The target is a PilZ domain-containing protein from Acidobacteriota.

Target sequence: MEERRQTERVKVALDARWEGVLAQCSGTVVDLSITGCFILTPDQVQPKELIRIEIALPSSGQLYLWGEVVYQVSEMGFALRFTGMEDTEQAMLELLMNYLHEAESELQTCA

Starting binder: QEEEEEAEEAMLRFLLSFKEFFEELLEEAEEEGDEEVEQIRSDLETIDFFIPQQRRRVRRARRRRRRRQQ

Co-folded model of the target and the binder:
Amino acid sequence: MEERRQTERVKVALDARWEGVLAQCSGTVVDLSITGCFILTPDQVQPKELIRIEIALPSSGQLYLWGEVVYQVSEMGFALRFTGMEDTEQAMLELLMNYLHEAESELQTCA
Amino acid sequence: QEEEEEAEEAMLRFLLSFKEFFEELLEEAEEEGDEEVEQIRSDLETIDFFIPQQRRRVRRARRRRRRRQQ
Repeated sequence: MEERRQTERVKVALDARWEGVLAQCSGTVVDLSITGCFILTPDQVQPKELIRIEIALPSSGQLYLWGEVVYQVSEMGFALRFTGMEDTEQAMLELLMNYLHEAESELQTCA
Repeated sequence: QEEEEEAEEAMLRFLLSFKEFFEELLEEAEEEGDEEVEQIRSDLETIDFFIPQQRRRVRRARRRRRRRQQ
């Protein structure tokens, strides 16, 4: 029951606030996985920059995660790899991913 | 950082809110006879397992903040 590279990505549109070294900004998480995400934002970041991100959830809660910038796509956003996750954060992110994945599948079957 | 306590408190609020959300999902699934009932119950058990651990993390963060005041 094991997939290669165990990275599953779900297309989402979650509001986020993030804090880098120099600035606090907002953006939209559009690609979420257990190991990272992509954030749409016009603001600049640096590779390896430490980011604290607060992701707004459909349940009106907010998930706090730390991450490190992997790469930036000019004028679009950046990829973040989650770091420093303890068992609590990982388990909750897994639950969230399972829920989001099921919601996506149900939409497809309704068509 | 000095925002550690706030982050840990926010994560606790997240866990409690997430539990409430899954409880609503469970209620709906039970009324509809949905096969996902067992999975939702398992998810709730997982959330409940981590809540006391997160409460301890909040208490640790509060102690660290208080020690800096001395």

All structures and binding outcomes here are computed predictions, with nothing measured in the laboratory.

What does A10V, in the binder's first helix, do?

Result: It is expected to hurt, so the starting design remains the incumbent, the best so far. Alanine and valine both rest against target Y64, and the contacts do not explain the loss. Valine's branched side chain may suit a helix less well.

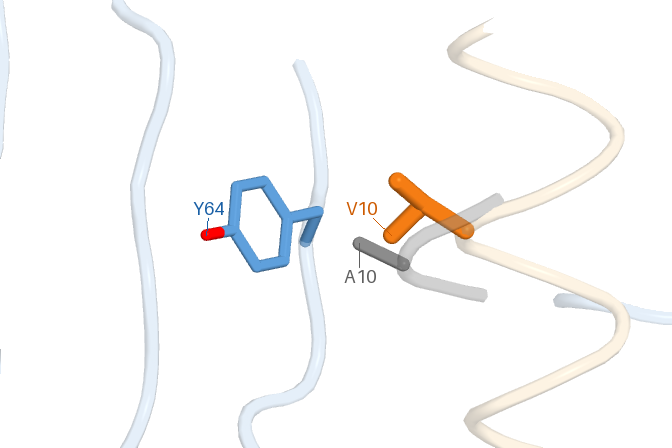
A10V beside target Y64, with the old side chain in gray, the new one in orange and the target residue in blue. Here and below, any dashes link polar atoms that lie close in one sampled model; the discussion ignores those that don't recur across predictions.

How does E3Q/S17M/F50Y fare?

Result: It is expected to make little difference and is not kept. Binder Q3 gives up the glutamate's salt bridge with target R52 but also removes a negative charge near target E19, effects that may cancel. M17, like the serine, only grazes the target loop around S60, and Y50 meets target D87, T88 and A91 as the phenylalanine does.

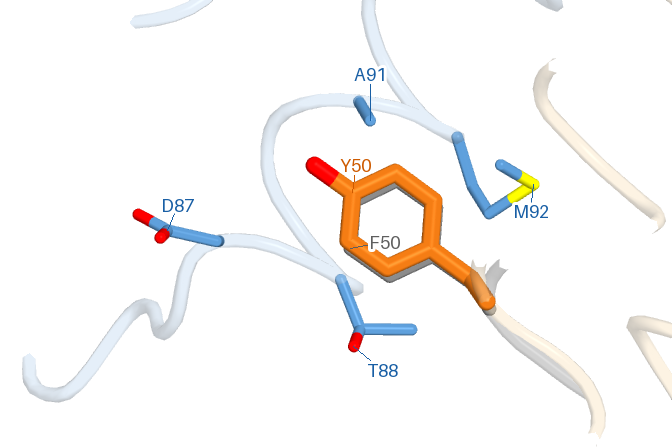
F50Y with target D87, T88, A91 and M92.

What about L15M/F18L/V58I?

Result: This variant is expected to hurt. Binder F18 lies against the target's hydrophobic M92, L95 and L96, whereas the smaller L18 only brushes M92 and L95. M15 keeps the leucine's partners, target T88 and M92, and position 58 has no lasting contact either way. Looser packing at 18 is a plausible cause, though it is not isolated here.

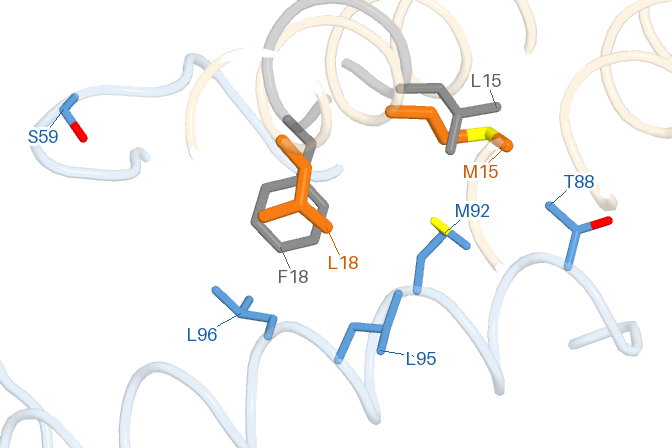
F18L and L15M with target T88, M92, L95 and L96.

What follows from E3D/F14Y/D43H?

Result: The trio is expected to hurt badly, and the binder can no longer be placed reliably. In the incumbent, E3 pairs with target R52, D43 touches target L95, and F14 sits among target L57, Q62, L63 and M92. A hydroxyl may be unwelcome in that largely nonpolar pocket, but any of the substitutions could contribute.

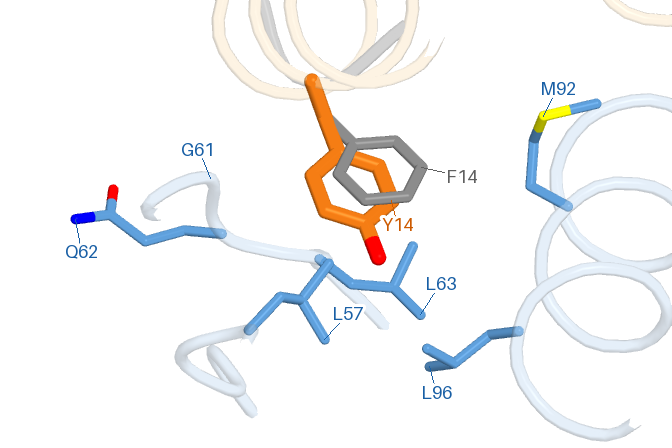
F14Y among target L57, Q62, L63 and M92.

What happens with F18H?

Result: It is expected to hurt greatly, leaving no dependable model of the complex. Histidine keeps a ring but is much more polar than phenylalanine, which probably makes it a poor partner for target M92, L95 and L96.

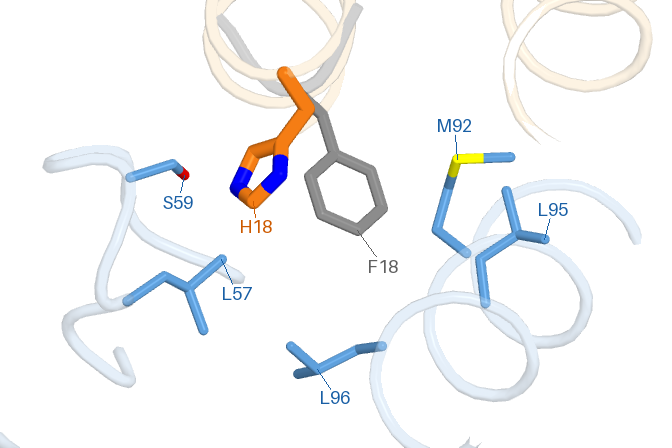
F18H with target M92, L95 and L96.

How does A10L/E36Q compare with the incumbent?

Result: The pair is expected to help and becomes the incumbent. Binder L10 offers target Y64 a larger nonpolar surface than alanine, while Q36 removes a negative charge close to target E102. Either could account for the gain. Elsewhere, binder E6 gains a salt bridge with target R52, and binder A7 loses contact with target Y64.

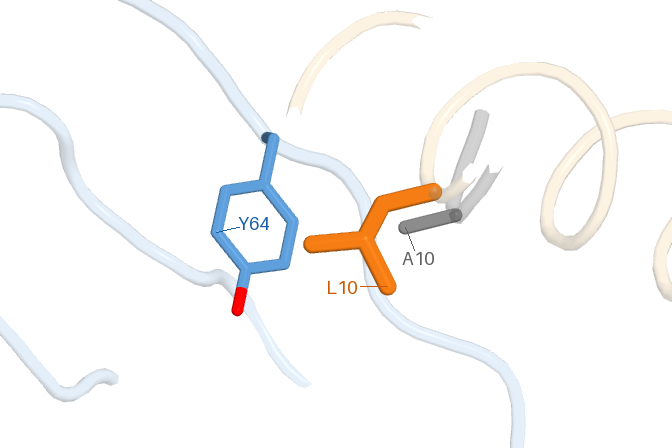
A10L beside target Y64.

What does A7E/S17M do to this design?

Result: It is expected to hurt and is dropped. Where A7 skims target R52, E7 lies against target W66 and hydrogen-bonds to it, and binder M17 settles on target G61. However, binder E6 loses its salt bridge with R52, so the new contacts may not repay what they displace.

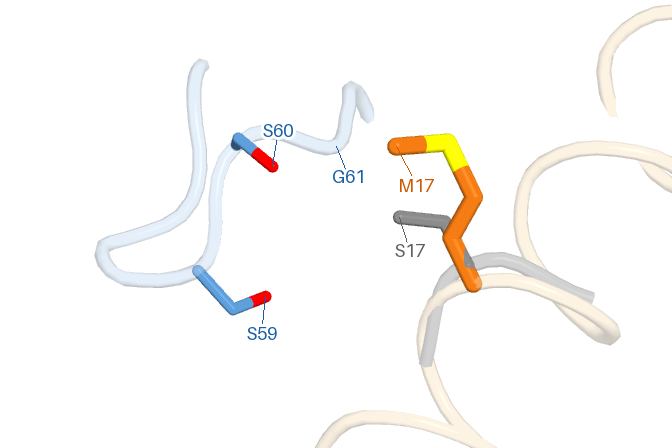
S17M with target S59, S60 and G61.

And F18L by itself?

Result: The substitution is expected to hurt severely, and no trustworthy binding position emerges. In the incumbent's arrangement, leucine presumably cannot fill the space that the ring occupies against target M92, L95 and L96.

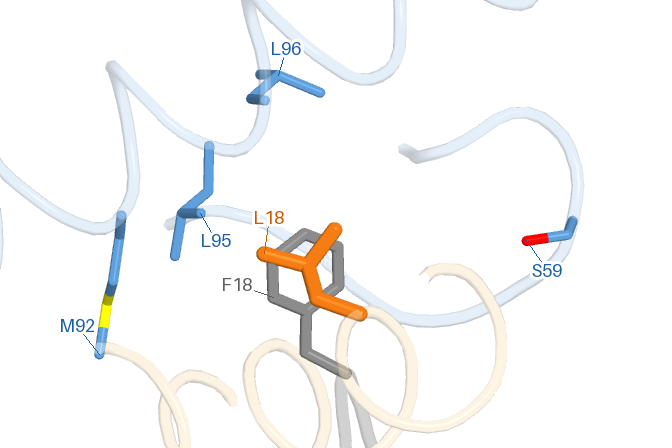
F18L with target S59, M92, L95 and L96.

What is the effect of F21Y?

Result: Adding this hydroxyl is expected to hurt. Both rings contact target S59 and Y99, while binder F14 loses its contact with target Q62. That hints at a disturbance in the neighboring packing without clearly explaining the outcome.

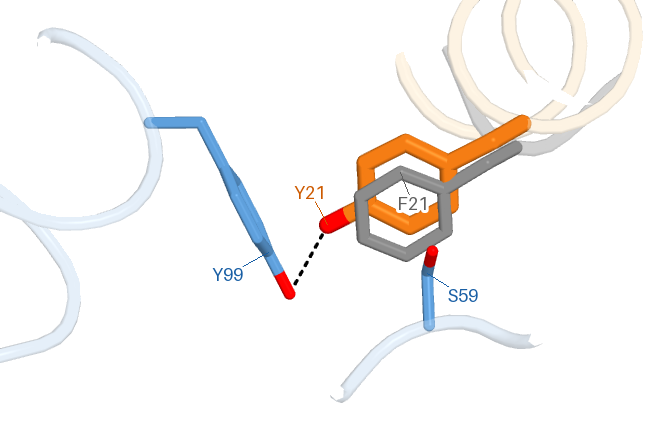
F21Y with target S59 and Y99.

What comes of F18L/F21Y/F50Y?

Result: Together these are expected to help, and all three join the incumbent. The binder shifts on the target. L18 now meets target L57, L95 and Y99, where F18 met M92, L95 and L96. Binder Y21 leaves target S59, keeps Y99, reaches E102 and hydrogen-bonds to E106, while binder Y50 stays on target D87, T88 and A91. Binder L10 also gains a backbone-to-backbone hydrogen bond with target Q62, and A7 returns to target Y64.

F18L and F21Y are each unfavorable alone, so their value appears to depend on the shifted arrangement. No single substitution can take the credit.

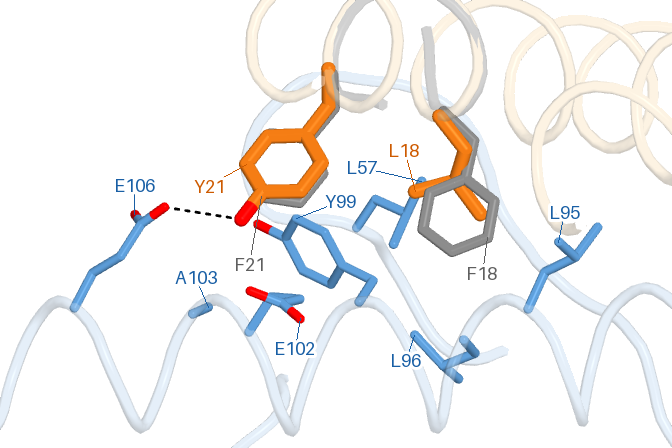
F18L and F21Y with target L57, L95, Y99, E102 and E106.

How does the design respond to F14L/S17I?

Result: This is expected to hurt a great deal, and the binder's placement becomes uncertain. In the incumbent, F14 nestles among target L57, G61, Q62, L63, M92 and L96, and S17 hydrogen-bonds to the backbone of target S60. Leucine is smaller than phenylalanine and isoleucine has no hydroxyl, so both interactions may suffer.

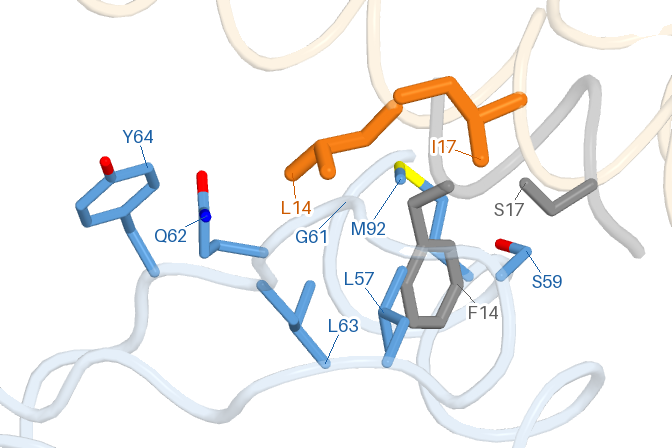
F14L and S17I with target L57, S59, G61, L63 and M92.

What does Y50Q, in the binder's second helix, do?

Result: It is expected to hurt sharply, with no reliable fit to the target. The tyrosine covers target D87, T88 and A91 at the start of a helix. Phenylalanine makes the same contacts in earlier designs, which suggests that the broad ring is what flexible, polar glutamine fails to replace.

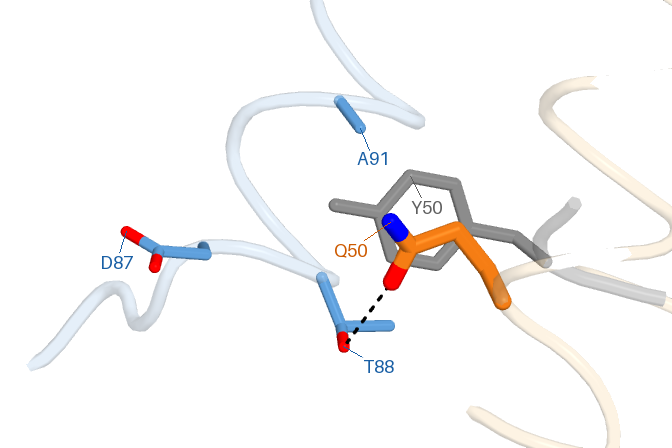
Y50Q with target D87, T88 and A91.

Where does F14V/Y21F/L25I lead?

Result: The variant is expected to hurt heavily, and its bound position is unresolved. It shrinks the binder's pocket-filling residue at 14, removes the hydroxyl that bonds to target E106, and reshapes binder L25, which touches target E102. Losing the ring at 14 is a likely factor, but the effects cannot be separated.

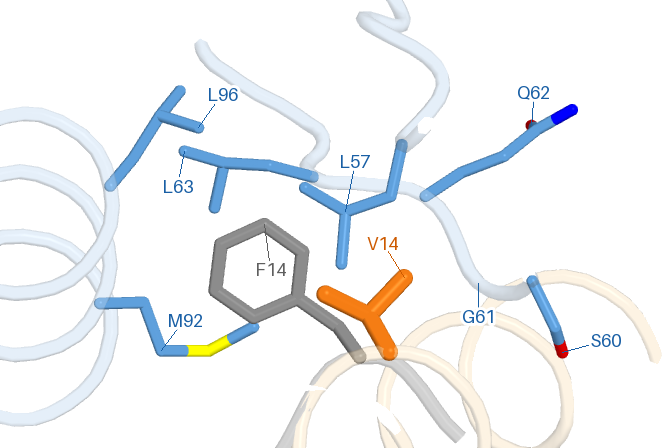
F14V among target L57, L63, M92 and L96.

What about A7K/Y21E?

Result: These substitutions are expected to hurt greatly. Binder K7 still lies on target Y64. E21 touches and hydrogen-bonds to target Y99 but loses the tyrosine's contacts with target E102 and E106. Those acidic residues probably repel a glutamate, and a lysine near target R52 may add to the cost.

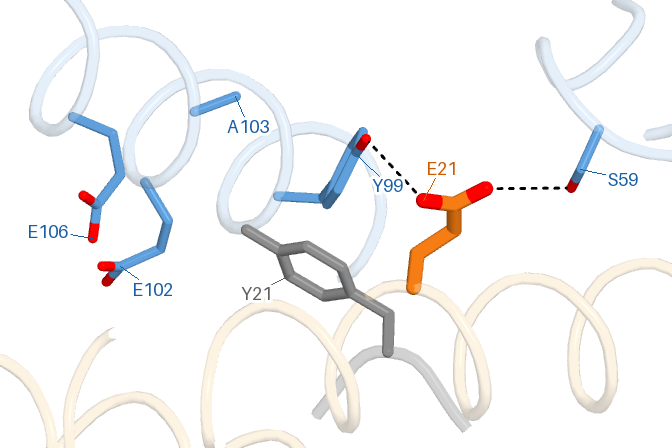
Y21E with target Y99, E102 and E106.

How does A7E fare by itself?

Result: It is expected to help and is carried forward. Binder E7 keeps the alanine's contact with target Y64 and adds a salt bridge with target R52, the likely source of the gain. Binder M11 also picks up target L63, and binder R57 pairs with target E86. In A7E/S17M the same glutamate went to target W66, so the intervening shift or the absence of M17 may explain the difference.

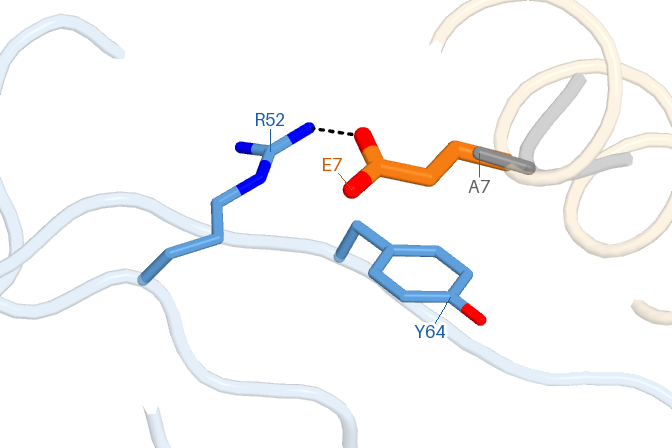
A7E with target R52 and Y64.

What happens with F14L/S17L?

Result: The pair is expected to hurt badly, and the incumbent stands. Binder L14 retains target L57, G61, L63 and M92 but no longer reaches Q62 or L96. Binder L17 loses the serine's hydrogen bonds to target S60, and the backbone bond between binder L10 and target Q62 disappears. The hold on this target loop seems to loosen, though neither substitution is tested alone.

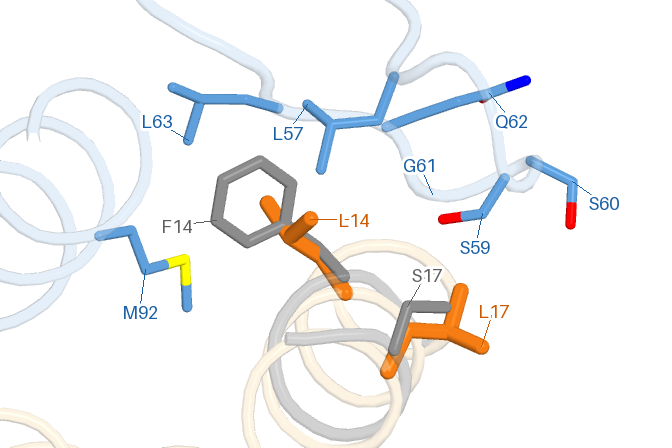
F14L and S17L with target L57, S60, G61, Q62, L63 and M92.

Which design is best overall?

It carries A7E/A10L/F18L/F21Y/E36Q/F50Y, has a confidently modelled interface, and is predicted to bind far better than the starting design.

Final binder: QEEEEEEEELMLRFLLSLKEYFEELLEEAEEEGDEQVEQIRSDLETIDFYIPQQRRRVRRARRRRRRRQQ

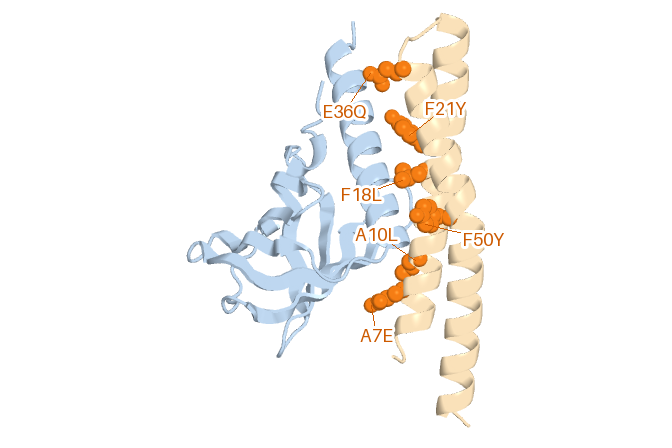
The whole final complex, with the target in pale blue, the binder in pale orange and the side chains that differ from the start as orange spheres.

What does this target want from a binder?

The predictions favor a nonpolar center over target L57, L63, M92, L95 and L96, supplied by binder M11, F14, L15, L18 and I47. Phenylalanine looks safest at 14, since every variant replacing it fares far worse, although always alongside other substitutions. Binder position 50 favors an aromatic ring against target D87, T88 and A91. Position 18 favors a hydrophobic side chain, with leucine preferred only in company with Y21 and Y50.

Around that center, the predictions favor matching each patch of the target: binder E7 for target R52, L10 for target Y64, a small hydrogen-bonding S17 for target S60, Y21 for target Y99 and E102, and a positive R57 for target E86 and E89. A neutral residue at binder position 36 may also be useful.

They argue against polar replacements such as H18 or Q50 in the binder, valine at 10, and probably an acidic residue at 21 or a bulky one at 17. They also favor judging substitutions in combination, because a side chain that is expected to hurt alone can belong to a better design once the binder shifts.